# Side-chain swaps in a minibinder against a bacterial DUF5615 protein

The starting design is a 68-residue minibinder that lies along an exposed strand of its target, a bacterial DUF5615 domain-containing protein.

Target sequence: MIFQWAKENQAIIFTNDLDFGAILAASQANSPSVFQVRTQDLLPVSIGQIVMESLQRFSSELKSGALITLDLKRTKVRILPL

Starting design: DEEDSPLFVFIFREGGKERVIPIKDSELSDEEVVELFLRLLRRARESGGVVAISPRVFDRILRALERQ

Backbone model:
Amino acid sequence: MIFQWAKENQAIIFTNDLDFGAILAASQANSPSVFQVRTQDLLPVSIGQIVMESLQRFSSELKSGALITLDLKRTKVRILPL
Amino acid sequence: DEEDSPLFVFIFREGGKERVIPIKDSELSDEEVVELFLRLLRRARESGGVVAISPRVFDRILRALERQ
């Protein structure tokens, strides 16, 4: 299962699926970091640029445990555990 | 910084199928890692899939971005 693998390997998950946020909240886990990209409203090349900017901006949070949600209007950063 | 230490582990889920892509540090430049990541991210978004990257791959991506 990708969530457990990511937790065991300290990996960062990138997804447009909101289920991982719910899993983090229910489990009260401090890892893995999840980057939720709500991509339906963005062009593929624009998504890449925005994701890369966010990785640089929030690298410390992603390394220590965070849920980041990216959409057209804003980026939300929540520190794990939720 | 050992040449063979990091595995680039990409887990891609599409239609219930998962694929693991292990890449040694020496196989790709930092810029090529970024290109692969972006390509896989676009594919995952189109299919409703998921990408997971190891911390060492993340650091390589950050390093490449600092040079831009």

The binder's third strand pairs with the target's strand through backbone hydrogen bonds, Val51 to target Phe14 and Ile53 to target Ile12. Its two helices cover a largely hydrophobic surface that includes target Phe14, Met52 and Leu55, while its first strand rests against target Ile2 and Trp5. Every structure and binding outcome here is computed, and none is measured. Swaps are always made in the binder, and the residues they touch belong to the target.

1. The first design changes arginine 45 to tryptophan, valine 51 to asparagine, proline 55 to threonine and aspartate 59 to glutamine. Arg45 lies against target Thr39 and Ile47, Val51 pairs with Phe14, Pro55 touches Gln10, and Asp59 forms a salt bridge with Lys63. Together the swaps decrease the binder's predicted affinity. Trp45 reaches more of the target and Thr55 hydrogen-bonds to Gln10, but neutral Gln59 only grazes Lys63. Losing the charge pair may outweigh those gains.

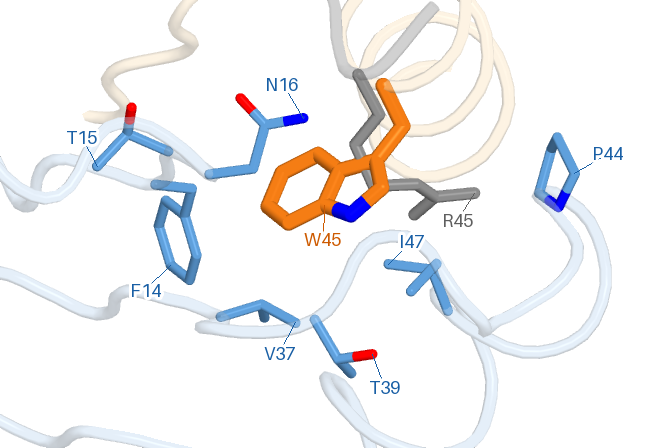
Arginine 45 to tryptophan near target Phe14, Asn16 and Ile47, with the old side chain gray, the new one orange and target residues blue. These views use one predicted model apiece and draw its polar contacts as dashes; the text follows the consensus of the predictions, so the two can differ.

2. Next come glycine 48 to serine and phenylalanine 58 to tyrosine. Gly48 brushes target Asn16, while Phe58 nestles among Ile12, Leu55, Ser59, Leu62 and Lys63. The modelled interaction keeps about the strength of the running best, which stays in place. Tyr58 retains these neighbours and hydrogen-bonds to the backbone of target Leu55, so the pocket apparently accepts a hydroxyl without rewarding it.

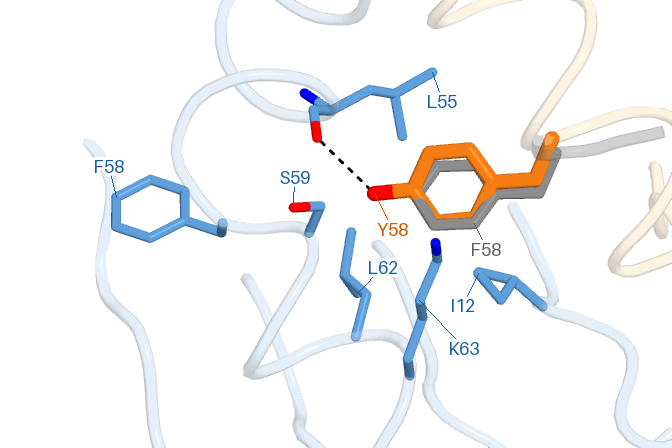
Phenylalanine 58 to tyrosine among target Ile12, Leu55, Ser59 and Lys63.

3. This design takes alanine 52 to leucine, where the methyl group touches target Ile2 and Trp5, and phenylalanine 58 to leucine in the pocket just described. With both present, the binder's grip is expected to hold about steady, and neither is kept. Leu52 extends to target Ala6 and Ala11, while Leu58 retains Ile12, Leu55 and Lys63. The pocket seems not to require a ring, although a gain and a loss could be cancelling.

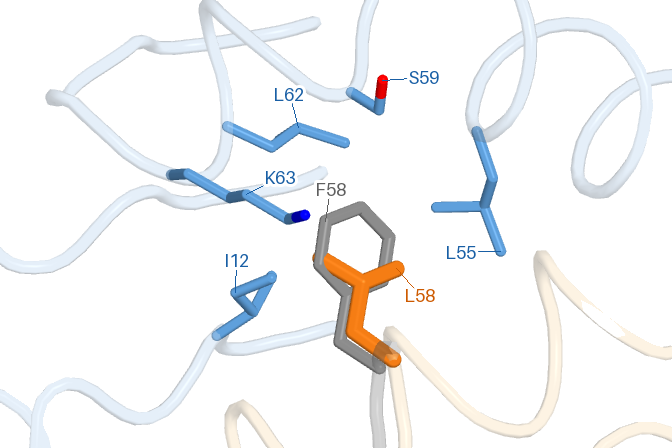
Phenylalanine 58 to leucine beside target Ile12, Leu55 and Lys63.

4. The swaps are isoleucine 11 to valine, glutamate 27 to glycine, leucine 38 to glutamine and arginine 45 to leucine. Ile11 touches target Ile2 and Trp5, Leu38 touches Gly48 and Met52, Arg45 touches Thr39 and Ile47, and Glu27 has no lasting partner. The interface is predicted to bind better, and all four swaps enter the running best. Val11 and Gln38 touch less than their predecessors, but Leu45 settles against target Thr15, Asn16, Val37 and Ile47. Its backbone bonds to Asn16, and that of binder Gly49 to Thr15. A compact hydrophobic residue plausibly lets this region sit closer, though its contribution is not isolated.

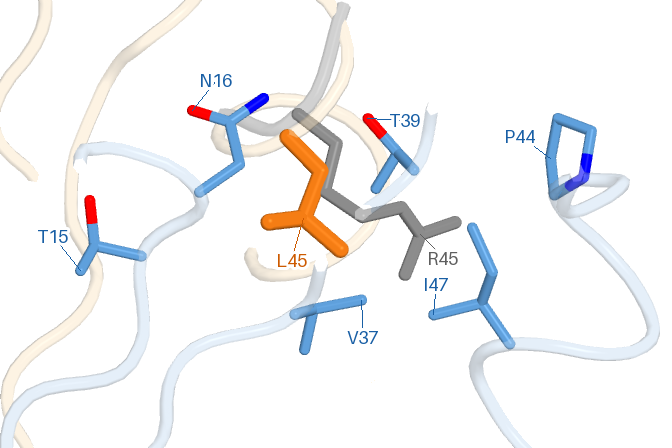
Arginine 45 to leucine near target Thr15, Asn16, Val37 and Ile47.

5. Glutamate 46 to arginine, away from the interface, accompanies glycine 49 to proline, valine 50 to isoleucine and phenylalanine 58 to aspartate. Gly49 bonds to target Thr15, Val50 touches Phe20, and Phe58 fills the pocket by Ile12. Computed affinity turns out far lower. Pro49, which has no backbone NH, loses the hydrogen bond, and Asp58 only skims target Leu55 and Lys63. Both are likely costs, since a short, charged side chain is ill suited to a hydrophobic pocket.

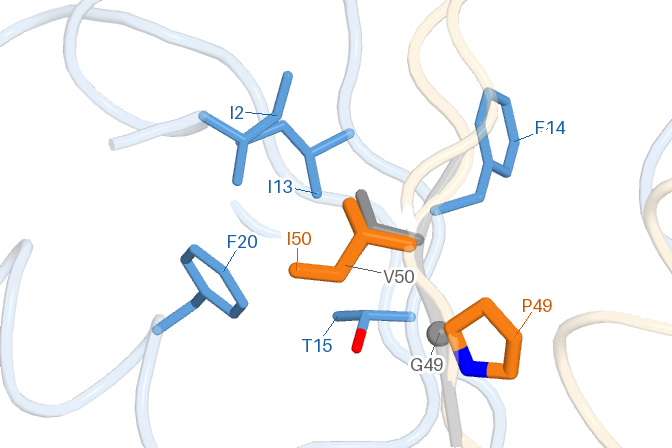
Valine 50 to isoleucine and glycine 49 to proline near target Ile2, Thr15 and Phe20.

6. Here the swaps are phenylalanine 37 to tyrosine, valine 51 to alanine, isoleucine 53 to phenylalanine and glutamate 66 to glycine. Phe37 touches target Phe14 and Met52, Val51 and Ile53 make the strand pairing, and Glu66 brushes Gln56. The changes sharply decrease predicted affinity. The pairing survives, but Tyr37 leaves Phe14 and bonds to the backbone of target Gly48, and the salt bridge to Lys63 disappears. Reshaping several side chains around Phe14 probably disturbs the fit.

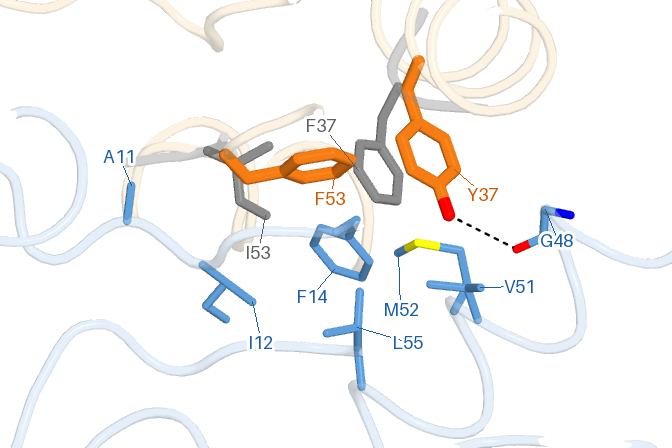
Phenylalanine 37 to tyrosine and isoleucine 53 to phenylalanine around target Ile12, Phe14 and Met52.

7. Valine 51 to glycine alters the residue paired with target Phe14, and aspartate 59 to serine alters the partner of Lys63. The modelled interaction loses strength against the running best. Gly51 keeps the backbone bond, but Ser59 makes no lasting contact. The missing salt bridge may be responsible, as may the replacement of a good strand former by flexible glycine.

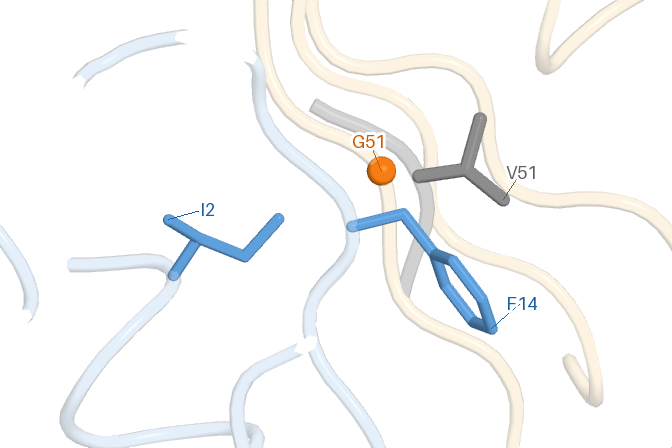
Valine 51 to glycine beside target Ile2 and Phe14.

8. This design combines leucine 41 to valine, valine 50 to isoleucine, alanine 52 to tyrosine and glutamate 66 to leucine. Leu41 touches target Phe14 and Val51, Val50 touches Phe20, Ala52 touches Ile2 and Trp5, and Glu66 grazes Gln56. With these swaps, the binder's hold is expected to loosen. Ile50 and Tyr52 add contacts, but the shorter Val41 no longer reaches the target. Added bulk along the strand apparently cannot make up for a gap over Phe14.

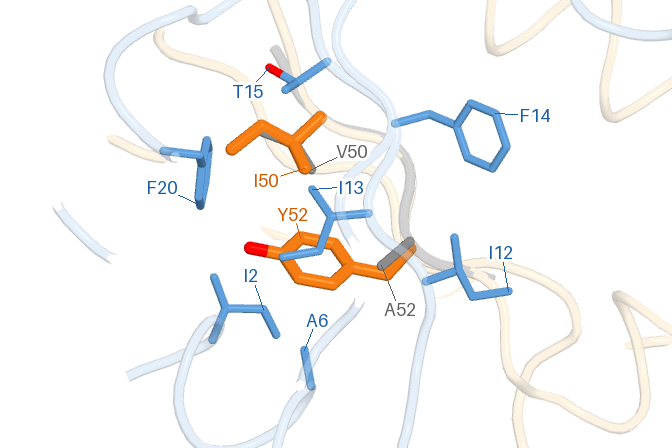
Alanine 52 to tyrosine and valine 50 to isoleucine near target Ile2, Ala6, Ile13 and Phe20.

9. The swaps are glutamate 18 to lysine, phenylalanine 37 to tyrosine, arginine 42 to lysine and aspartate 59 to tyrosine. Glu18 skims target Met1, Phe37 touches Phe14 and Met52, Arg42 touches Pro44, and Asp59 pairs with Lys63. The interface is predicted to bind worse. Tyr37 and Lys42 preserve the old contacts, whereas Tyr59 merely leans on Lys63. That salt bridge and another, from binder Arg13 to target Asp17, are gone, suggesting an electrostatic cost.

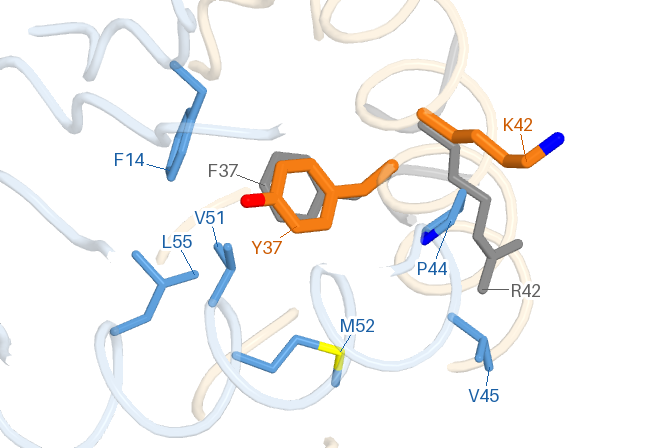
Phenylalanine 37 to tyrosine and arginine 42 to lysine near target Phe14, Pro44 and Met52.

10. Glutamine 38 to threonine joins isoleucine 61 to alanine, leucine 62 to tryptophan and leucine 65 to methionine. All face one target helix: Gln38 meets Met52, Ile61 brushes Met52 and Leu55, Leu62 touches Leu55, Gln56 and Ser59, and Leu65 touches Met52 and Gln56. Computed affinity is much lower. Met65 keeps its partners, but Thr38 disengages, and neither Ala61 nor Trp62 reaches target Leu55. The helices probably mesh less well.

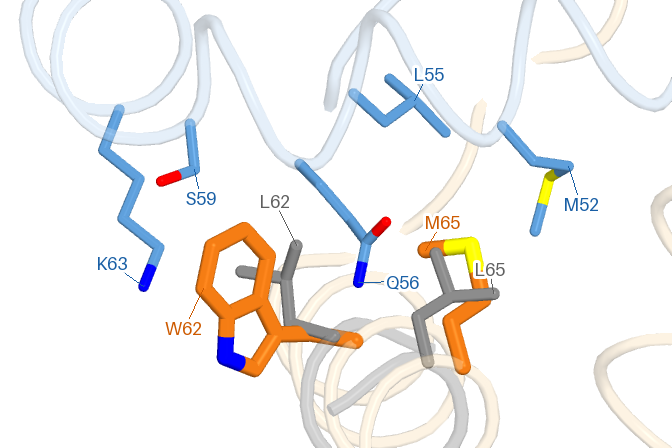
Leucine 62 to tryptophan and leucine 65 to methionine against target Met52, Leu55, Gln56 and Ser59.

11. Valine 34 to alanine trims a residue that grazes target Met52, and proline 55 to leucine replaces one resting on Gln10. The pair leaves predicted affinity essentially unaltered and is not carried forward. Leu55 of the binder gains a backbone bond to Gln10 and touches target Ile12 and Lys63. These additions bring no evident benefit, perhaps because they lie at the rim.

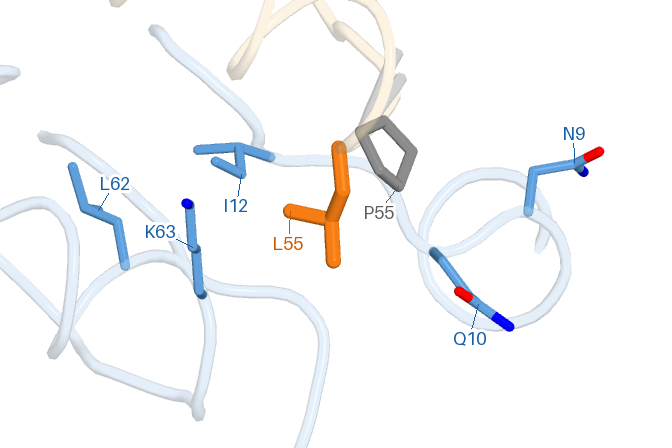
Proline 55 to leucine near target Gln10, Ile12 and Lys63.

12. The next swaps are leucine 41 to valine, leucine 45 to lysine, serine 54 to isoleucine and phenylalanine 58 to aspartate. Leu41 covers target Phe14 and Val51, Leu45 sits by Val37 and Ile47, Ser54 brushes Ala11, and Phe58 occupies the Ile12 pocket. The modelled interaction loses a great deal of strength. No reliable binding arrangement emerges, so new contacts cannot be described. Shortening one hydrophobic anchor and putting charges on two others is a plausible cause.

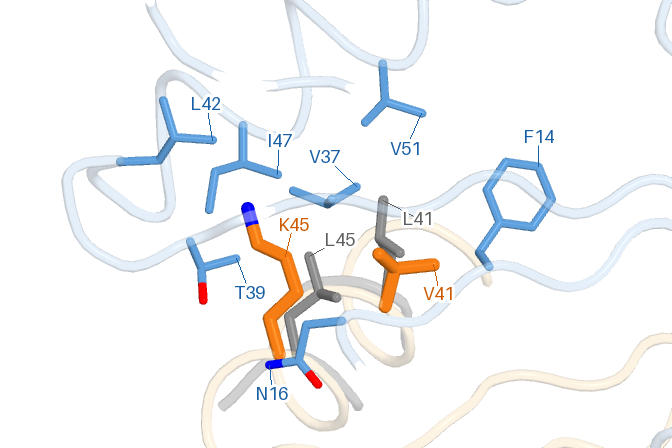
Leucine 45 to lysine and leucine 41 to valine, laid onto the earlier design's pose near target Phe14, Val37 and Ile47.

13. This design has phenylalanine 37 to leucine, phenylalanine 58 to tyrosine, aspartate 59 to asparagine and glutamate 66 to aspartate. The old residues meet, respectively, target Phe14 and Met52, the Ile12 pocket, Lys63 and, lightly, Gln56. The binder's hold is expected to loosen. Leu37 loses Phe14, Asn59 offers Lys63 a hydrogen bond in place of a salt bridge, and binder Gly49 releases target Thr15. Since Tyr58 is tolerated in design 2, positions 37 and 59 are the likelier causes.

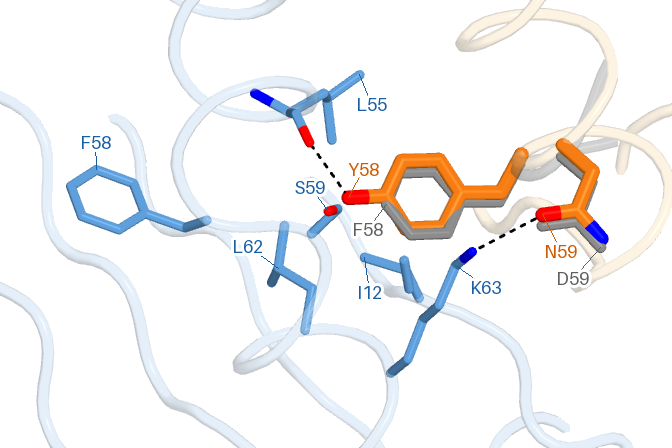
Phenylalanine 58 to tyrosine and aspartate 59 to asparagine near target Ile12, Leu55 and Lys63.

14. Phenylalanine 12 to tyrosine and valine 57 to alanine both affect residues without lasting target contact. The interface is predicted to bind better, and this design becomes the running best. Neither new side chain engages the target. Binder Val51 and Ile53 now add side-chain contact with target Phe14 and Ile12, while other contacts, including the salt bridge to Asp17, lapse. The binder may settle differently, but the contacts do not clearly explain the gain.

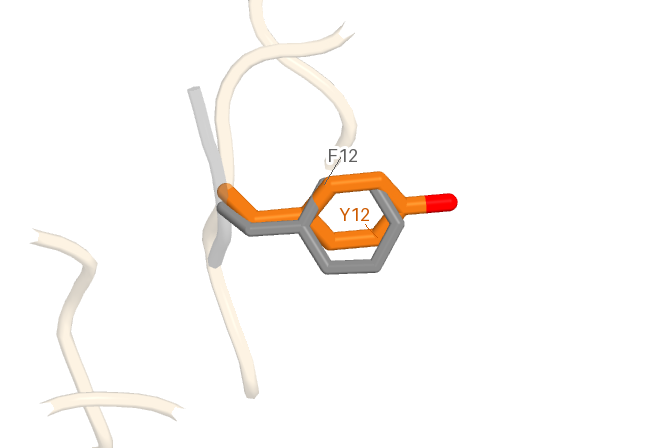
Phenylalanine 12 to tyrosine, with no target residue close enough to be drawn.

15. The swaps are glutamate 18 to isoleucine, phenylalanine 37 to methionine, glutamine 38 to glutamate and alanine 52 to tyrosine. Glu18 has no steady partner, Phe37 touches target Phe14, Val51 and Met52, Gln38 grazes Gly48 and Met52, and Ala52 touches Ile2. Computed affinity falls steeply. Tyr52 spreads across target Ile2, Trp5, Ala6, Ala11 and Ile13, but Met37 retains only Met52, and binder Leu45 loses its bond to Asn16. As in design 8, extra contact at position 52 seems a poor trade for cover over Phe14.

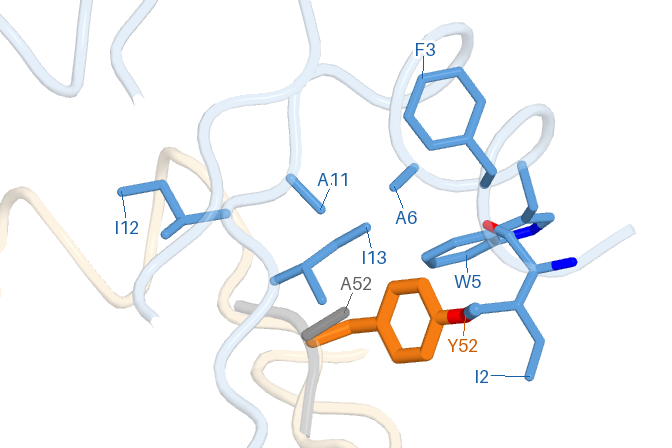
Alanine 52 to tyrosine among target Ile2, Trp5, Ala6 and Ile13.

16. Valine 50 to alanine shortens the residue touching target Phe20, and phenylalanine 58 to leucine revisits the Ile12 pocket. The changes make little difference to predicted affinity, and the running best stands. Ala50 makes only glancing contacts, while Leu58 again holds target Ile12, Leu55 and Lys63. This suggests that the Phe20 contact is dispensable and supports leucine as an adequate pocket filler.

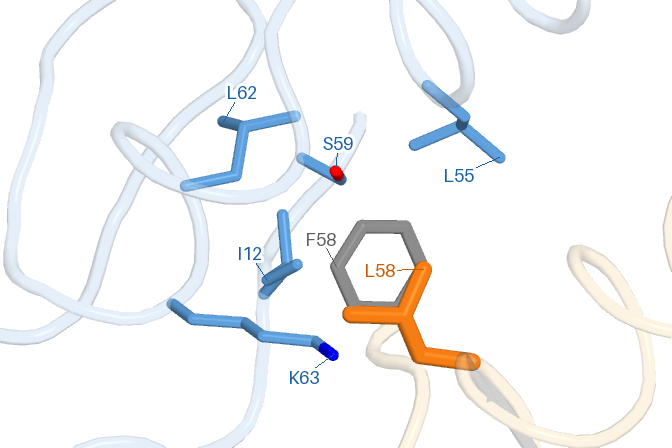
Phenylalanine 58 to leucine in the pocket lined by target Ile12, Leu55 and Leu62.

17. Leucine 45 to tyrosine is paired with valine 50 to phenylalanine. Leu45 touches target Thr15, Asn16 and Val37, and Val50 touches Phe20. The modelled interaction is weaker than that of the running best. Tyr45 points instead toward target Pro44 and Ile47, bonding to the backbone of Thr39 and Leu42, while Phe50 adds Ile2, Ile13 and Thr15. Binder Gly49 loses its bond to Thr15, so the rings may crowd the loop between them.

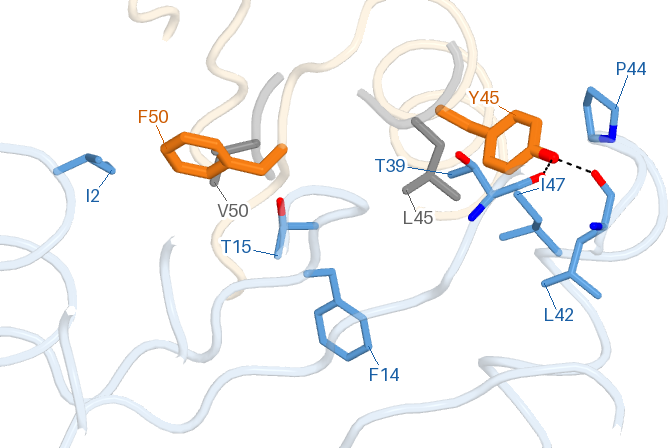
Leucine 45 to tyrosine and valine 50 to phenylalanine near target Ile2, Thr15, Thr39 and Ile47.

18. This design carries valine 9 to alanine, valine 11 to threonine, leucine 41 to isoleucine and leucine 62 to phenylalanine. Both valines touch target Ile2, Val9 also meets Trp5, Leu41 covers Phe14 and Val51, and Leu62 touches Leu55, Gln56 and Ser59. The binder's hold is expected to slacken. Ile41 keeps its partners, but neighbouring Phe37 loses target Phe14. Ala9 gives up Ile2, and Phe62, like tryptophan before it, misses Leu55. Several small losses of fit probably accumulate.

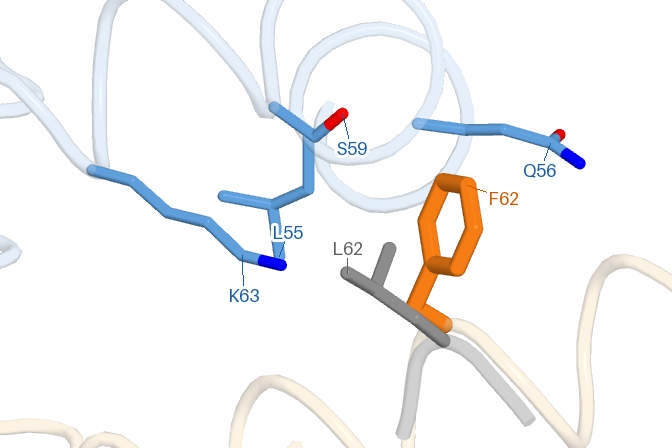
Leucine 62 to phenylalanine beside target Leu55, Gln56 and Ser59.

19. Proline 55 to tyrosine changes the residue on target Gln10, and leucine 65 to tyrosine changes one on Met52 and Gln56. The interface is predicted to bind worse. Tyr55 adds hydrogen bonds to target Gln10 and Lys63, and Tyr65 reaches Glu53. However, binder Val51 and Ile53 lose their side-chain contacts with Phe14 and Ile12, respectively, so bulk at the edges may unseat the central strand.

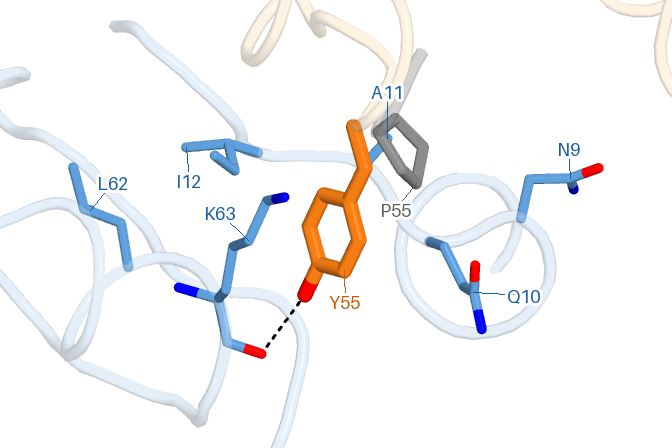
Proline 55 to tyrosine near target Gln10, Ala11, Ile12 and Lys63.

The overall best is design 14, with a confidently modelled interface and far better predicted binding than the start. It carries Val11, Gly27, Gln38 and Leu45 from design 4, together with Tyr12 and Ala57.

Final design: DEEDSPLFVFVYREGGKERVIPIKDSGLSDEEVVELFQRLLRRALESGGVVAISPRAFDRILRALERQ

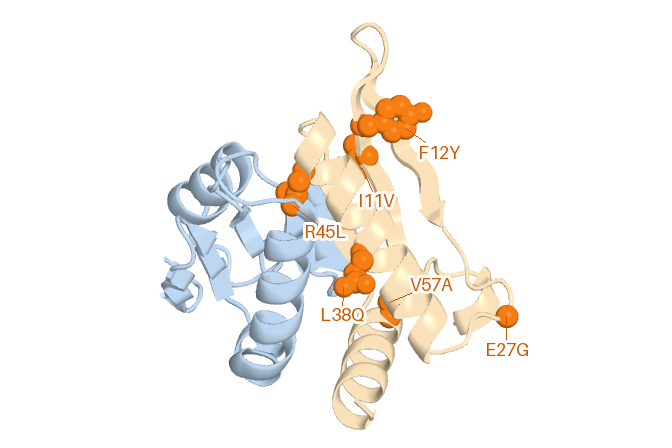
The final complex, with the target pale blue, the binder pale orange and side chains that differ from the start shown as orange spheres.

The predictions favor a binder that pairs with target Ile12 and Phe14 through Val51 and Ile53 and surrounds that strand with well-fitted hydrophobic side chains. These include Phe37 and Leu41 over target Phe14, Leu45 by Val37, and Leu62 and Leu65 against the helix bearing Met52 and Leu55. Binder position 58 accepts phenylalanine, tyrosine or leucine. Gly49 preserves a backbone bond to target Thr15, and every design replacing Asp59, the partner of target Lys63, is predicted to bind worse.

Because the swaps come in groups, these preferences are inferences. They argue against aspartate at binder position 58, a shorter residue at 41, proline at 49, and large rings at 45, 50, 52 or 62. Extra contacts at the rim tend to bring no predicted gain, particularly when the fit around target Phe14 suffers.